Student: The target is a carrier domain-containing protein from Pseudomonas: MNSAQVQEEVSLLWRKVLPEGEFDQYSDFISAGGNSLKVISLFVQIMKKFNVKLEIKNFARLNTINNQADFISNEIRRRNA

The starting antibody Fv is: VH: QVQLQQSGADLVRPGASVKLSCTASGFNIYVNSMHWVKQRPEQGLEWIGRILAYKGSTKYAPKFQDKATLTADTSSNTAYLQLSSLTSEDTAVYYCGRDRPFDSWGQGTTLTVSS VL: DIVMTQSQKLMSTSVGDRVSITCKASQIVKNYVAWYQQKPGQSPKPLIYLAFKRHTGVPDRFTGSGSGTDFTLTINNVQSDDLADYFCLQFYSRTSTFGAGTKLELK

Folding the sequences together gives this model.
Amino acid sequence: MNSAQVQEEVSLLWRKVLPEGEFDQYSDFISAGGNSLKVISLFVQIMKKFNVKLEIKNFARLNTINNQADFISNEIRRRNA
Amino acid sequence: QVQLQQSGADLVRPGASVKLSCTASGFNIYVNSMHWVKQRPEQGLEWIGRILAYKGSTKYAPKFQDKATLTADTSSNTAYLQLSSLTSEDTAVYYCGRDRPFDSWGQGTTLTVSS
Amino acid sequence: DIVMTQSQKLMSTSVGDRVSITCKASQIVKNYVAWYQQKPGQSPKPLIYLAFKRHTGVPDRFTGSGSGTDFTLTINNVQSDDLADYFCLQFYSRTSTFGAGTKLELK
């Protein structure tokens, strides 16, 4: 799965968690209508979807679709190497 | 491969309306924002607006609020720009683009408004 | 709206030179600036995003720098193929705005 495919799947998860939100790949999740419960929901769904580990304490560095997708892509690459 | 294929050149009379199309391949417009940009001869680029095909939500630059209407059809993976009450000022090349900052651009559609 | 000012409308250069094209925002836009190259009859080509990151396939002689309000696109070792118009874009606000462009031509 390449970075563009990961970004598409992360975007779909954001649409699911924030059905009323208006955002692009660089939008902050909280500014787009998120909160701490929705961060937990999003991260659980990402971990299930991609079989990767995420910690809530790292949300400050994983607050956009773009940086989430980059992190996930790197984790998948490292795991398969 | 990501591609944005725009409709062909159009020649229209003043006062008419026109609907320009932009069909995406290699990605789903449902998950991306679609943008439109105007370029008049010898002038710079002007952002017209964007649509979120997911919910049909639009945002326009103030200059285009009463000129442009953005729509999308997710089943055909196509975004549309409708321009109304055409004048010579609308003669331009119109580009579609994916997301901000527009990492993919269509080839452009030349619109000529002439009596 | 945030105004993006490219104060140099036309720049003359020679092959092999180093050229710096500037863009100034009327308000702080952090690093949400992109740069585009456009040749006659073509669509704009993405060069730089997030002020300093190169798009795939863009030669490393193109570099972006700056933050806040002052941004620079630097072209090292200018090639004849680099003669084009260059535009900046801010994508910080809800409405995007382009600079008016800088034309790079050969002396």
């Amino acid at each position: 799965m390449n970075s563009a495919q990961v970004q598409e799947e992360v975007s779909l998860l954001w649409r699911k968690v924030l059905p009323e939100g208006e955002f692009d790949q660089y939008s902050d999740f909280i500014s787009a209508g998120g909160n701490s419960l929705k961060v937990i929901s999003l991260f659980v769904q990402i971990m299930k979807k991609f079989n990767v580990k995420l910690e809530i304490k790292n949300f400050a560095r994983l607050n956009t679709i773009n940086n989430q997708a980059d992190f996930i892509s790197n984790e998948i690459r490292r795991r398969n190497a | 491969q990501v591609q944005l294929q725009q409709s062909g050149a159009d020649l229209v009379r003043p006062g008419a309306s026109v609907k320009l199309s932009c069909t995406a391949s290699g990605f789903n417009i449902y998950v991306n924002s679609m943008h439109w940009v105007k370029q008049r001869p010898e002038q710079g680029l002007e952002w017209i607006g964007r649509i979120l095909a997911y919910k049909g939500s639009t945002k326009y630059a103030p200059k285009f609020q009463d000129k442009a209407t953005l729509t999308a059809d997710t089943s055909s993976n196509t975004a549309y720009l409708q321009l109304s009450s055409l004048t010579s000022e609308d003669t331009a090349v119109y580009y579609c683009g994916r997301d901000r900052p527009f990492d993919s651009w269509g080839q452009g559609t030349t619109l000529t408004v002439s009596s | 709206d945030i105004v993006m000012t490219q104060s140099q409308k036309l720049m003359s250069t020679s092959v092999g030179d180093r050229v710096s094209i500037t863009c100034k925002a009327s308000q702080i836009v952090k690093n949400y600036v992109a740069w585009y190259q456009q040749k006659p009859g073509q669509s704009p080509k993405p060069l730089i995003y997030l002020a300093f990151k190169r798009h795939t396939g863009v030669p490393d002689r193109f570099t972006g720098s700056g933050s806040g309000t002052d941004f620079t696109l630097t072209i090292n070792n200018v090639q004849s193929d680099d003669l084009a118009d260059y535009f900046c874009l801010q994508f910080y606000s809800r409405t995007s705005t382009f600079g008016a462009g800088t034309k790079l031509e050969l002396k």

Where do they meet?

Tutor: At a helix bearing Glu8, Leu12 and Arg15, and a loop running through Glu22, Asp24, Gln25 and Tyr26. Target residues have no prefix; H: and L: mark the antibody's heavy and light chains, each numbered sequentially. All structures and binding effects here are computed, with none tested experimentally.

Student: Do H:valine 31 to tyrosine, H:methionine 34 to isoleucine and H:aspartate 99 to glutamine weaken or strengthen binding?

Tutor: They strengthen predicted binding, so this becomes the template, the best design so far, on which new mutations are made. H:Tyr31 keeps valine's contacts with Glu8 and Leu12, though not Ser11. H:Gln99 rests against Gln25, which aspartate only grazed, and H:Tyr30's backbone gains a hydrogen bond to Arg15. H:Ile34 makes no steady target contact. This round cannot apportion the credit.

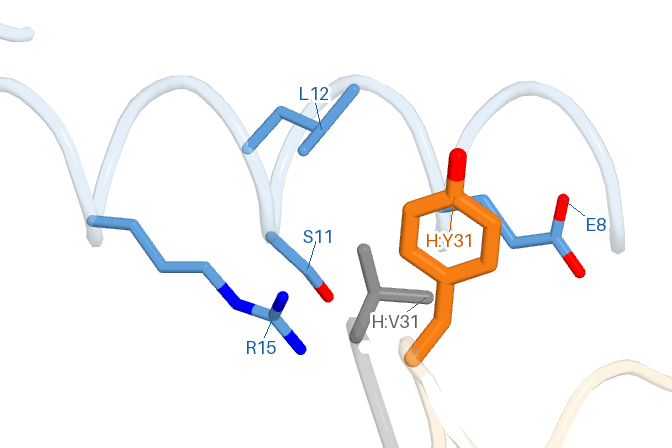
H:valine 31 to tyrosine beside Glu8, Ser11, Leu12 and Arg15, with the old side chain gray, the new orange and target residues blue. Here and below, any dashes link polar atoms that lie close in one sampled model; a bond that most other predictions lack is treated as absent in the text.

Student: Predict the consequence of H:arginine 50 to leucine.

Tutor: Probably much weaker engagement, so the template stays. Leucine cannot replace arginine's salt bridge to Glu22, and H:Leu52 loses that glutamate too. Glu22 appears to need a positive partner.

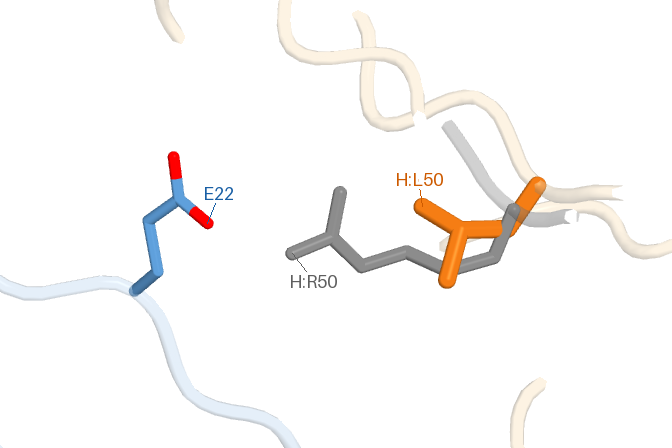
H:arginine 50 to leucine, with Glu22.

Student: Summarise the effect of H:tyrosine 31 to valine, H:tyrosine 54 to glutamate and L:tyrosine 49 to aspartate.

Tutor: Greatly reduced predicted binding. Salt bridges form from H:Glu54 to Arg15 and L:Lys53 to Asp70, but L:Asp49 scarcely reaches Tyr26, and H:Tyr30's backbone bond disappears. The new charge pairs apparently cannot compensate for removing three aromatic rings.

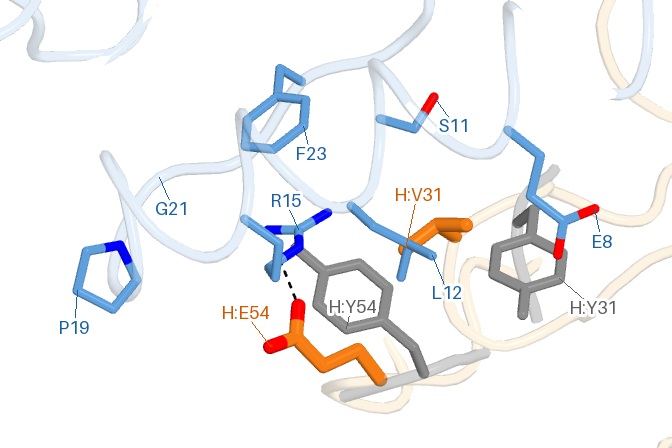
H:tyrosine 31 to valine and H:tyrosine 54 to glutamate, with Glu8, Leu12 and Arg15.

Student: Which way does binding move with L:phenylalanine 91 to leucine?

Tutor: Sharply downward, by prediction. Phenylalanine lies against Tyr26, while the leucine variant cannot be placed reliably on the target. Its contacts are unknown, but ring-against-ring packing plausibly matters here.

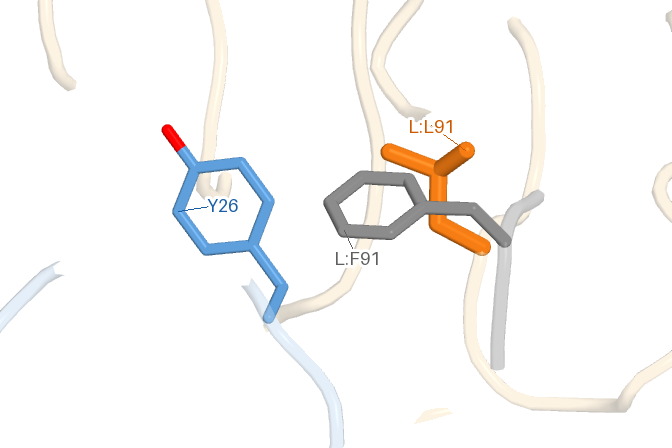
L:phenylalanine 91 to leucine beside Tyr26, with the variant laid onto the template's pose.

Student: Any binding penalty from H:asparagine 32 to tyrosine with H:aspartate 103 to glutamate?

Tutor: None; it's a large predicted bonus, and the new template. Both old residues only skimmed the target. Now H:Tyr32 lies against Glu8 and hydrogen-bonds to it, while H:Glu103 bonds to Tyr26, so longer reach may help either. Hydrogen bonds also appear from H:Gln99 to Gln25, H:Tyr31's backbone to Arg15, and L:Tyr32 to Tyr26's backbone.

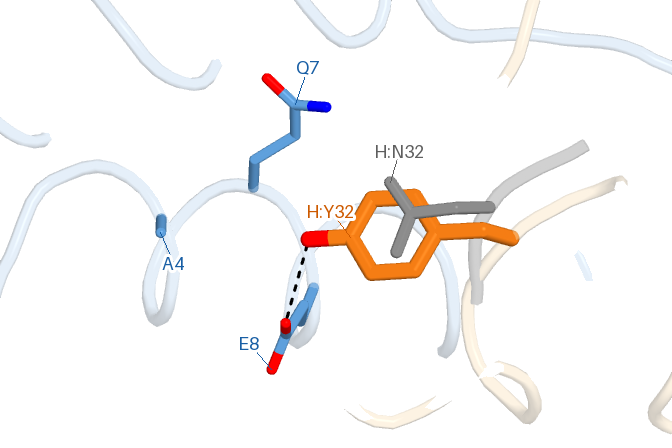
H:asparagine 32 to tyrosine, with Ala4, Gln7 and Glu8.

Student: Do H:serine 57 to asparagine and H:glutamine 99 to leucine weaken or strengthen binding?

Tutor: They weaken predicted binding greatly, leaving no trustworthy pose. In the template, H:Ser57 hydrogen-bonds to Glu22 and H:Gln99 to Gln25. Leucine's side chain cannot make such a bond, though either mutation could be responsible.

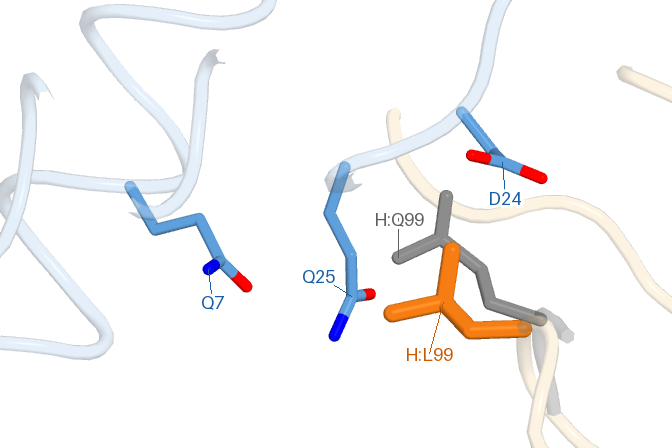
H:glutamine 99 to leucine, with Gln7, Asp24 and Gln25.

Student: Predict the consequence of H:tyrosine 30 to tryptophan with L:leucine 50 to valine.

Tutor: Probably weaker engagement. H:Trp30 adds contact with Leu12, and L:Val50 still touches Tyr26, but H:Glu103 and L:Tyr32 lose their bonds to Tyr26. Loosening around that tyrosine may outweigh the gain on the helix.

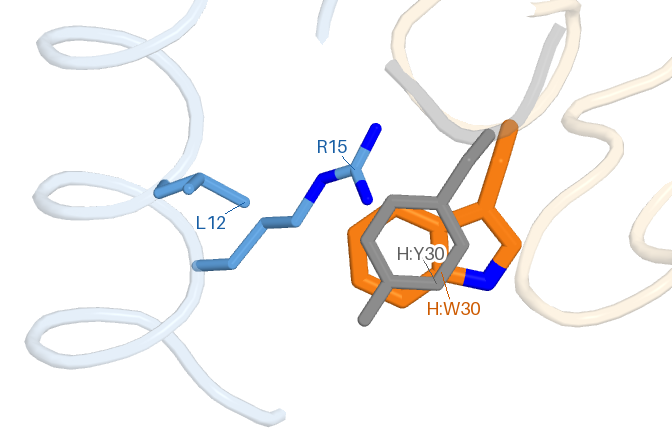
H:tyrosine 30 to tryptophan, with Leu12 and Arg15.

Student: Summarise the effect of H:leucine 52 to methionine with L:tyrosine 32 to serine.

Tutor: Much reduced binding is expected. H:Met52 gives up Glu22 and merely brushes Arg15, while L:Ser32, presumably too short, loses both packing and hydrogen bonding with Tyr26.

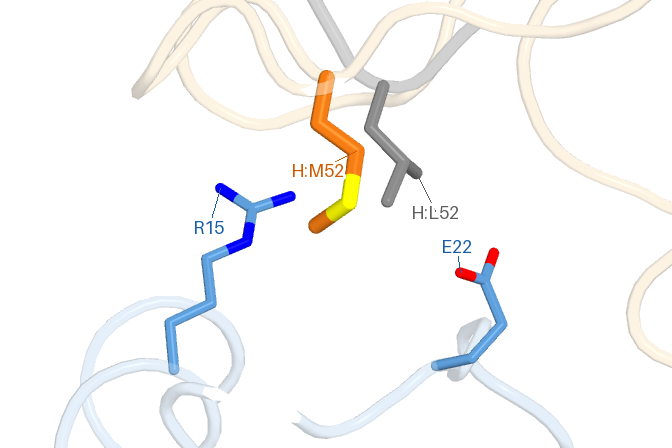
H:leucine 52 to methionine, with Arg15 and Glu22.

Student: Which direction for H:tyrosine 31 to phenylalanine, H:arginine 100 to leucine and L:tyrosine 49 to tryptophan?

Tutor: Downward: modelled binding deteriorates greatly. Both new rings keep their predecessors' packing partners, but H:Leu100 forfeits a salt bridge to Asp24, a plausible cost. H:Phe31 also lacks the backbone bond to Arg15, and L:Tyr32 no longer rests against Tyr26.

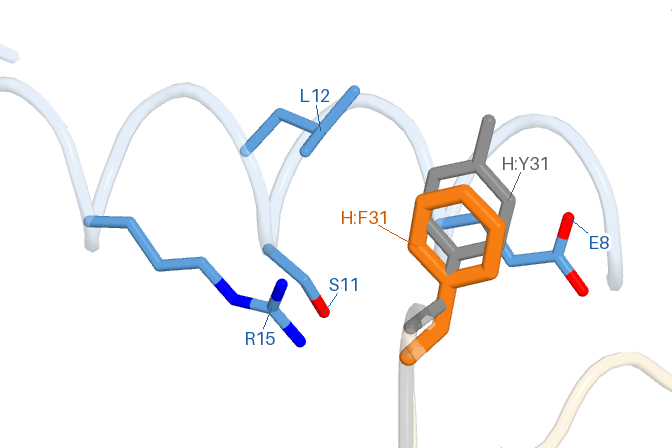
H:tyrosine 31 to phenylalanine, with Glu8, Ser11, Leu12 and Arg15.

Student: Any penalty from H:tyrosine 31 to valine alone?

Tutor: Yes, a large predicted penalty, which isolates this tyrosine's value. Valine still touches Glu8 and Leu12 and adds Ser11. However, H:Tyr32's hydrogen bond switches from Glu8 to Gln7, H:Tyr30 loses its bond to Arg15, and L:Phe91 loses Tyr26. The larger side chain may seat the whole interface better.

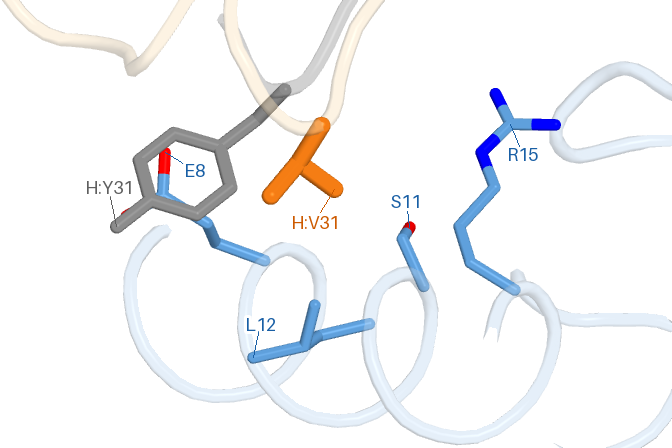
H:tyrosine 31 to valine, with Glu8, Ser11, Leu12 and Arg15.

Student: Does H:proline 101 to glutamate weaken or strengthen binding?

Tutor: It strengthens predicted binding and joins the template. Glutamate keeps proline's contact with Tyr26 and adds hydrogen bonds to Gln25 and Tyr26, which proline's ring cannot offer. H:Arg100 now meets Tyr26, and L:Lys53 pairs with Asp70. These gains apparently outweigh the hydrogen bonds lost from H:Glu103, L:Tyr32 and H:Tyr31's backbone.

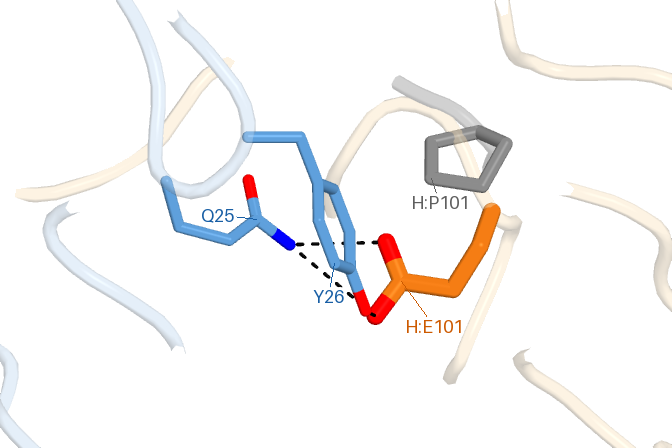
H:proline 101 to glutamate, with Gln25 and Tyr26.

Student: Predict the consequence of H:tyrosine 32 to phenylalanine with H:tyrosine 54 to phenylalanine.

Tutor: Probably much weaker engagement. Both rings stay in contact, H:Phe54 with Arg15, but H:Phe32 has no hydroxyl to bond with Glu8. That is a likely cause, although the two mutations aren't separated.

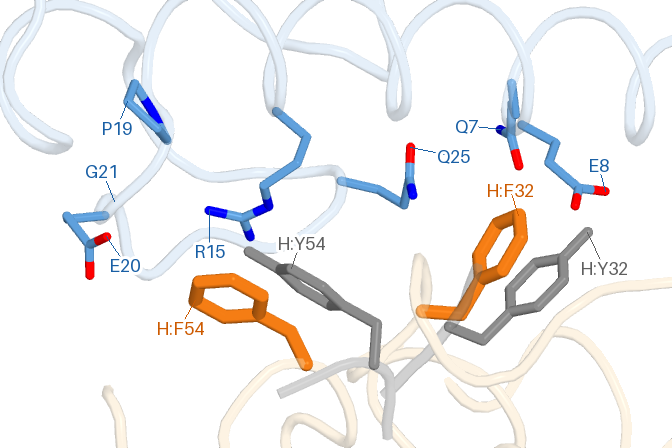
H:tyrosine 32 to phenylalanine and H:tyrosine 54 to phenylalanine, with Gln7, Glu8, Arg15 and Gln25.

Student: Summarise the effect of H:tyrosine 31 to valine, H:tyrosine 32 to asparagine and H:glutamate 101 to proline.

Tutor: Greatly reduced predicted binding. With these starting residues restored, H:Asn32 bonds to Glu8 without tyrosine's packing, H:Pro101 makes no bonds to Gln25 or Tyr26, and H:Val31 still meets Glu8 and Leu12. Simply reaching the same partners seems insufficient.

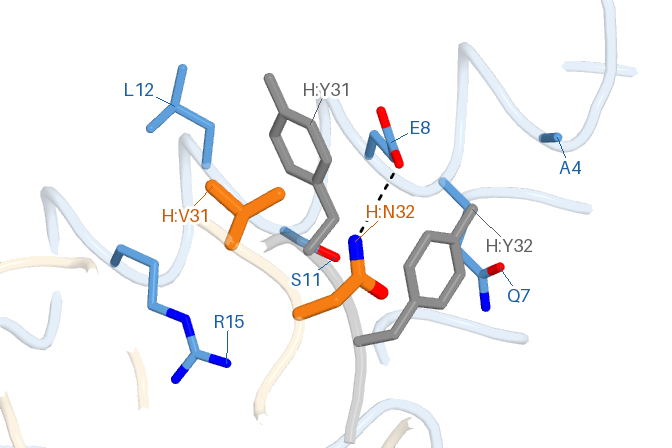
H:tyrosine 31 to valine and H:tyrosine 32 to asparagine, with Gln7, Glu8 and Leu12.

Student: Which direction for H:tyrosine 30 to leucine, H:tyrosine 31 to leucine and H:serine 57 to glutamine?

Tutor: Downward: computed binding deteriorates. H:Leu31 retains Glu8 and Leu12, but H:Leu30 loses the backbone bond to Arg15, and H:Gln57 bonds to Gly21's backbone instead of Glu22. H:Leu52 also leaves Glu22, so a looser hold there may contribute.

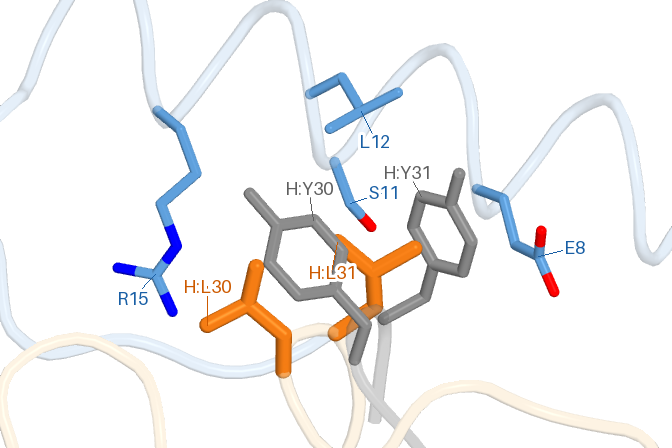
H:tyrosine 31 to leucine and H:tyrosine 30 to leucine, with Glu8, Leu12 and Arg15.

Student: Any penalty from H:tyrosine 31 to phenylalanine, H:leucine 52 to glycine and H:glutamine 99 to asparagine?

Tutor: Yes, a predicted penalty. H:Phe31 keeps the helix contacts and adds a backbone bond to Gln25, but H:Gly52 has no side chain to meet Glu22, and H:Asn99 hardly reaches Gln25. Lost reach may explain it.

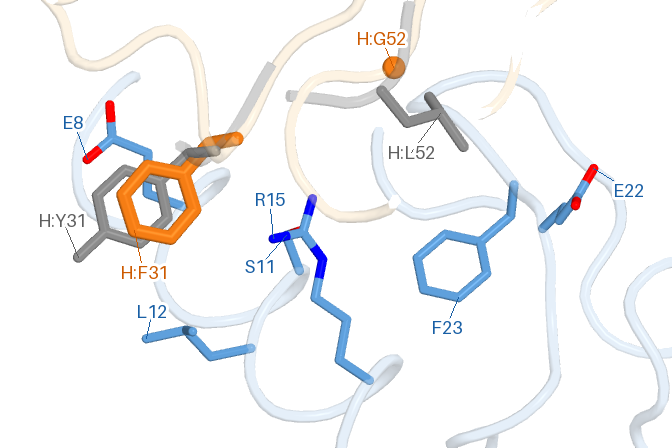
H:tyrosine 31 to phenylalanine and H:leucine 52 to glycine, with Glu8, Leu12 and Glu22.

Student: Do H:tyrosine 54 to phenylalanine and L:tyrosine 32 to arginine weaken or strengthen binding?

Tutor: They weaken predicted binding greatly. L:Arg32 trades contact with Tyr26 for a salt bridge to Asp24, and the pose shifts. H:Phe54 now touches Leu12 as well as Arg15, while H:Glu101 sits near Asp24, where the like charges probably repel.

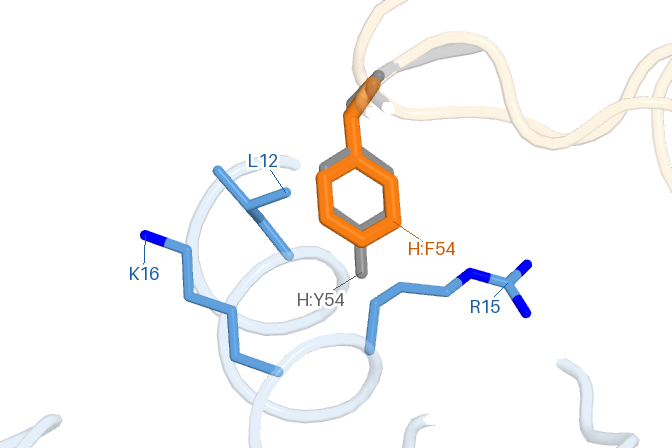
H:tyrosine 54 to phenylalanine beside Leu12, Arg15 and Lys16, with the old binder laid onto the new pose.

Student: Which design comes out best overall?

Tutor: The template that gains H:Glu101: VH: QVQLQQSGADLVRPGASVKLSCTASGFNIYYYSIHWVKQRPEQGLEWIGRILAYKGSTKYAPKFQDKATLTADTSSNTAYLQLSSLTSEDTAVYYCGRQREFESWGQGTTLTVSS VL: DIVMTQSQKLMSTSVGDRVSITCKASQIVKNYVAWYQQKPGQSPKPLIYLAFKRHTGVPDRFTGSGSGTDFTLTINNVQSDDLADYFCLQFYSRTSTFGAGTKLELK

It also carries H:Tyr31, H:Tyr32, H:Ile34, H:Gln99 and H:Glu103. Its predicted binding is far better than the start's, and its interface is confidently modelled.

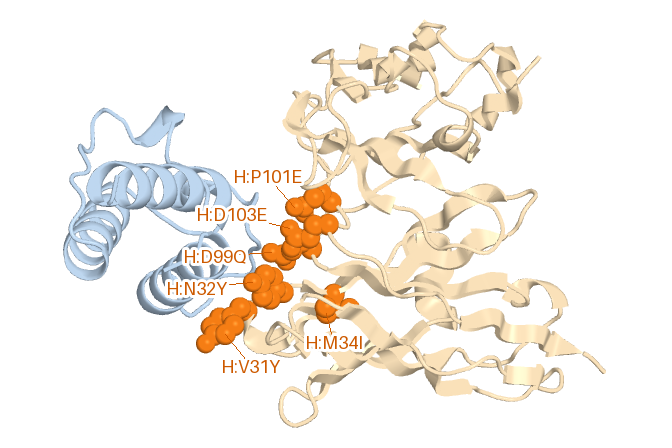
The whole final complex, target pale blue and binder pale orange, with side chains that differ from the start as orange spheres.

Student: So what does this target want from a binder?

Tutor: Along the helix, the predictions favor tyrosines: H:Tyr31 covering Glu8 and Leu12, H:Tyr32 hydrogen-bonding to Glu8, and H:Tyr54 against Arg15. At Glu22 they favor H:Arg50's positive charge, supported by hydrophobic H:Leu52 and small, polar H:Ser57. Further along the loop they prefer long polar side chains: H:Arg100 for Asp24, H:Gln99 for Gln25, and H:Glu101 for Gln25 and Tyr26. Around Tyr26 they favor aromatic and hydrophobic packing from L:Phe91, L:Tyr32 and L:Leu50.

Single mutations support H:Tyr31, H:Arg50, H:Glu101 and L:Phe91; the rest is inferred from combinations. The predictions discourage shrinking the contacting aromatics, removing the arginines that face acidic residues, and trading ring packing for new salt bridges.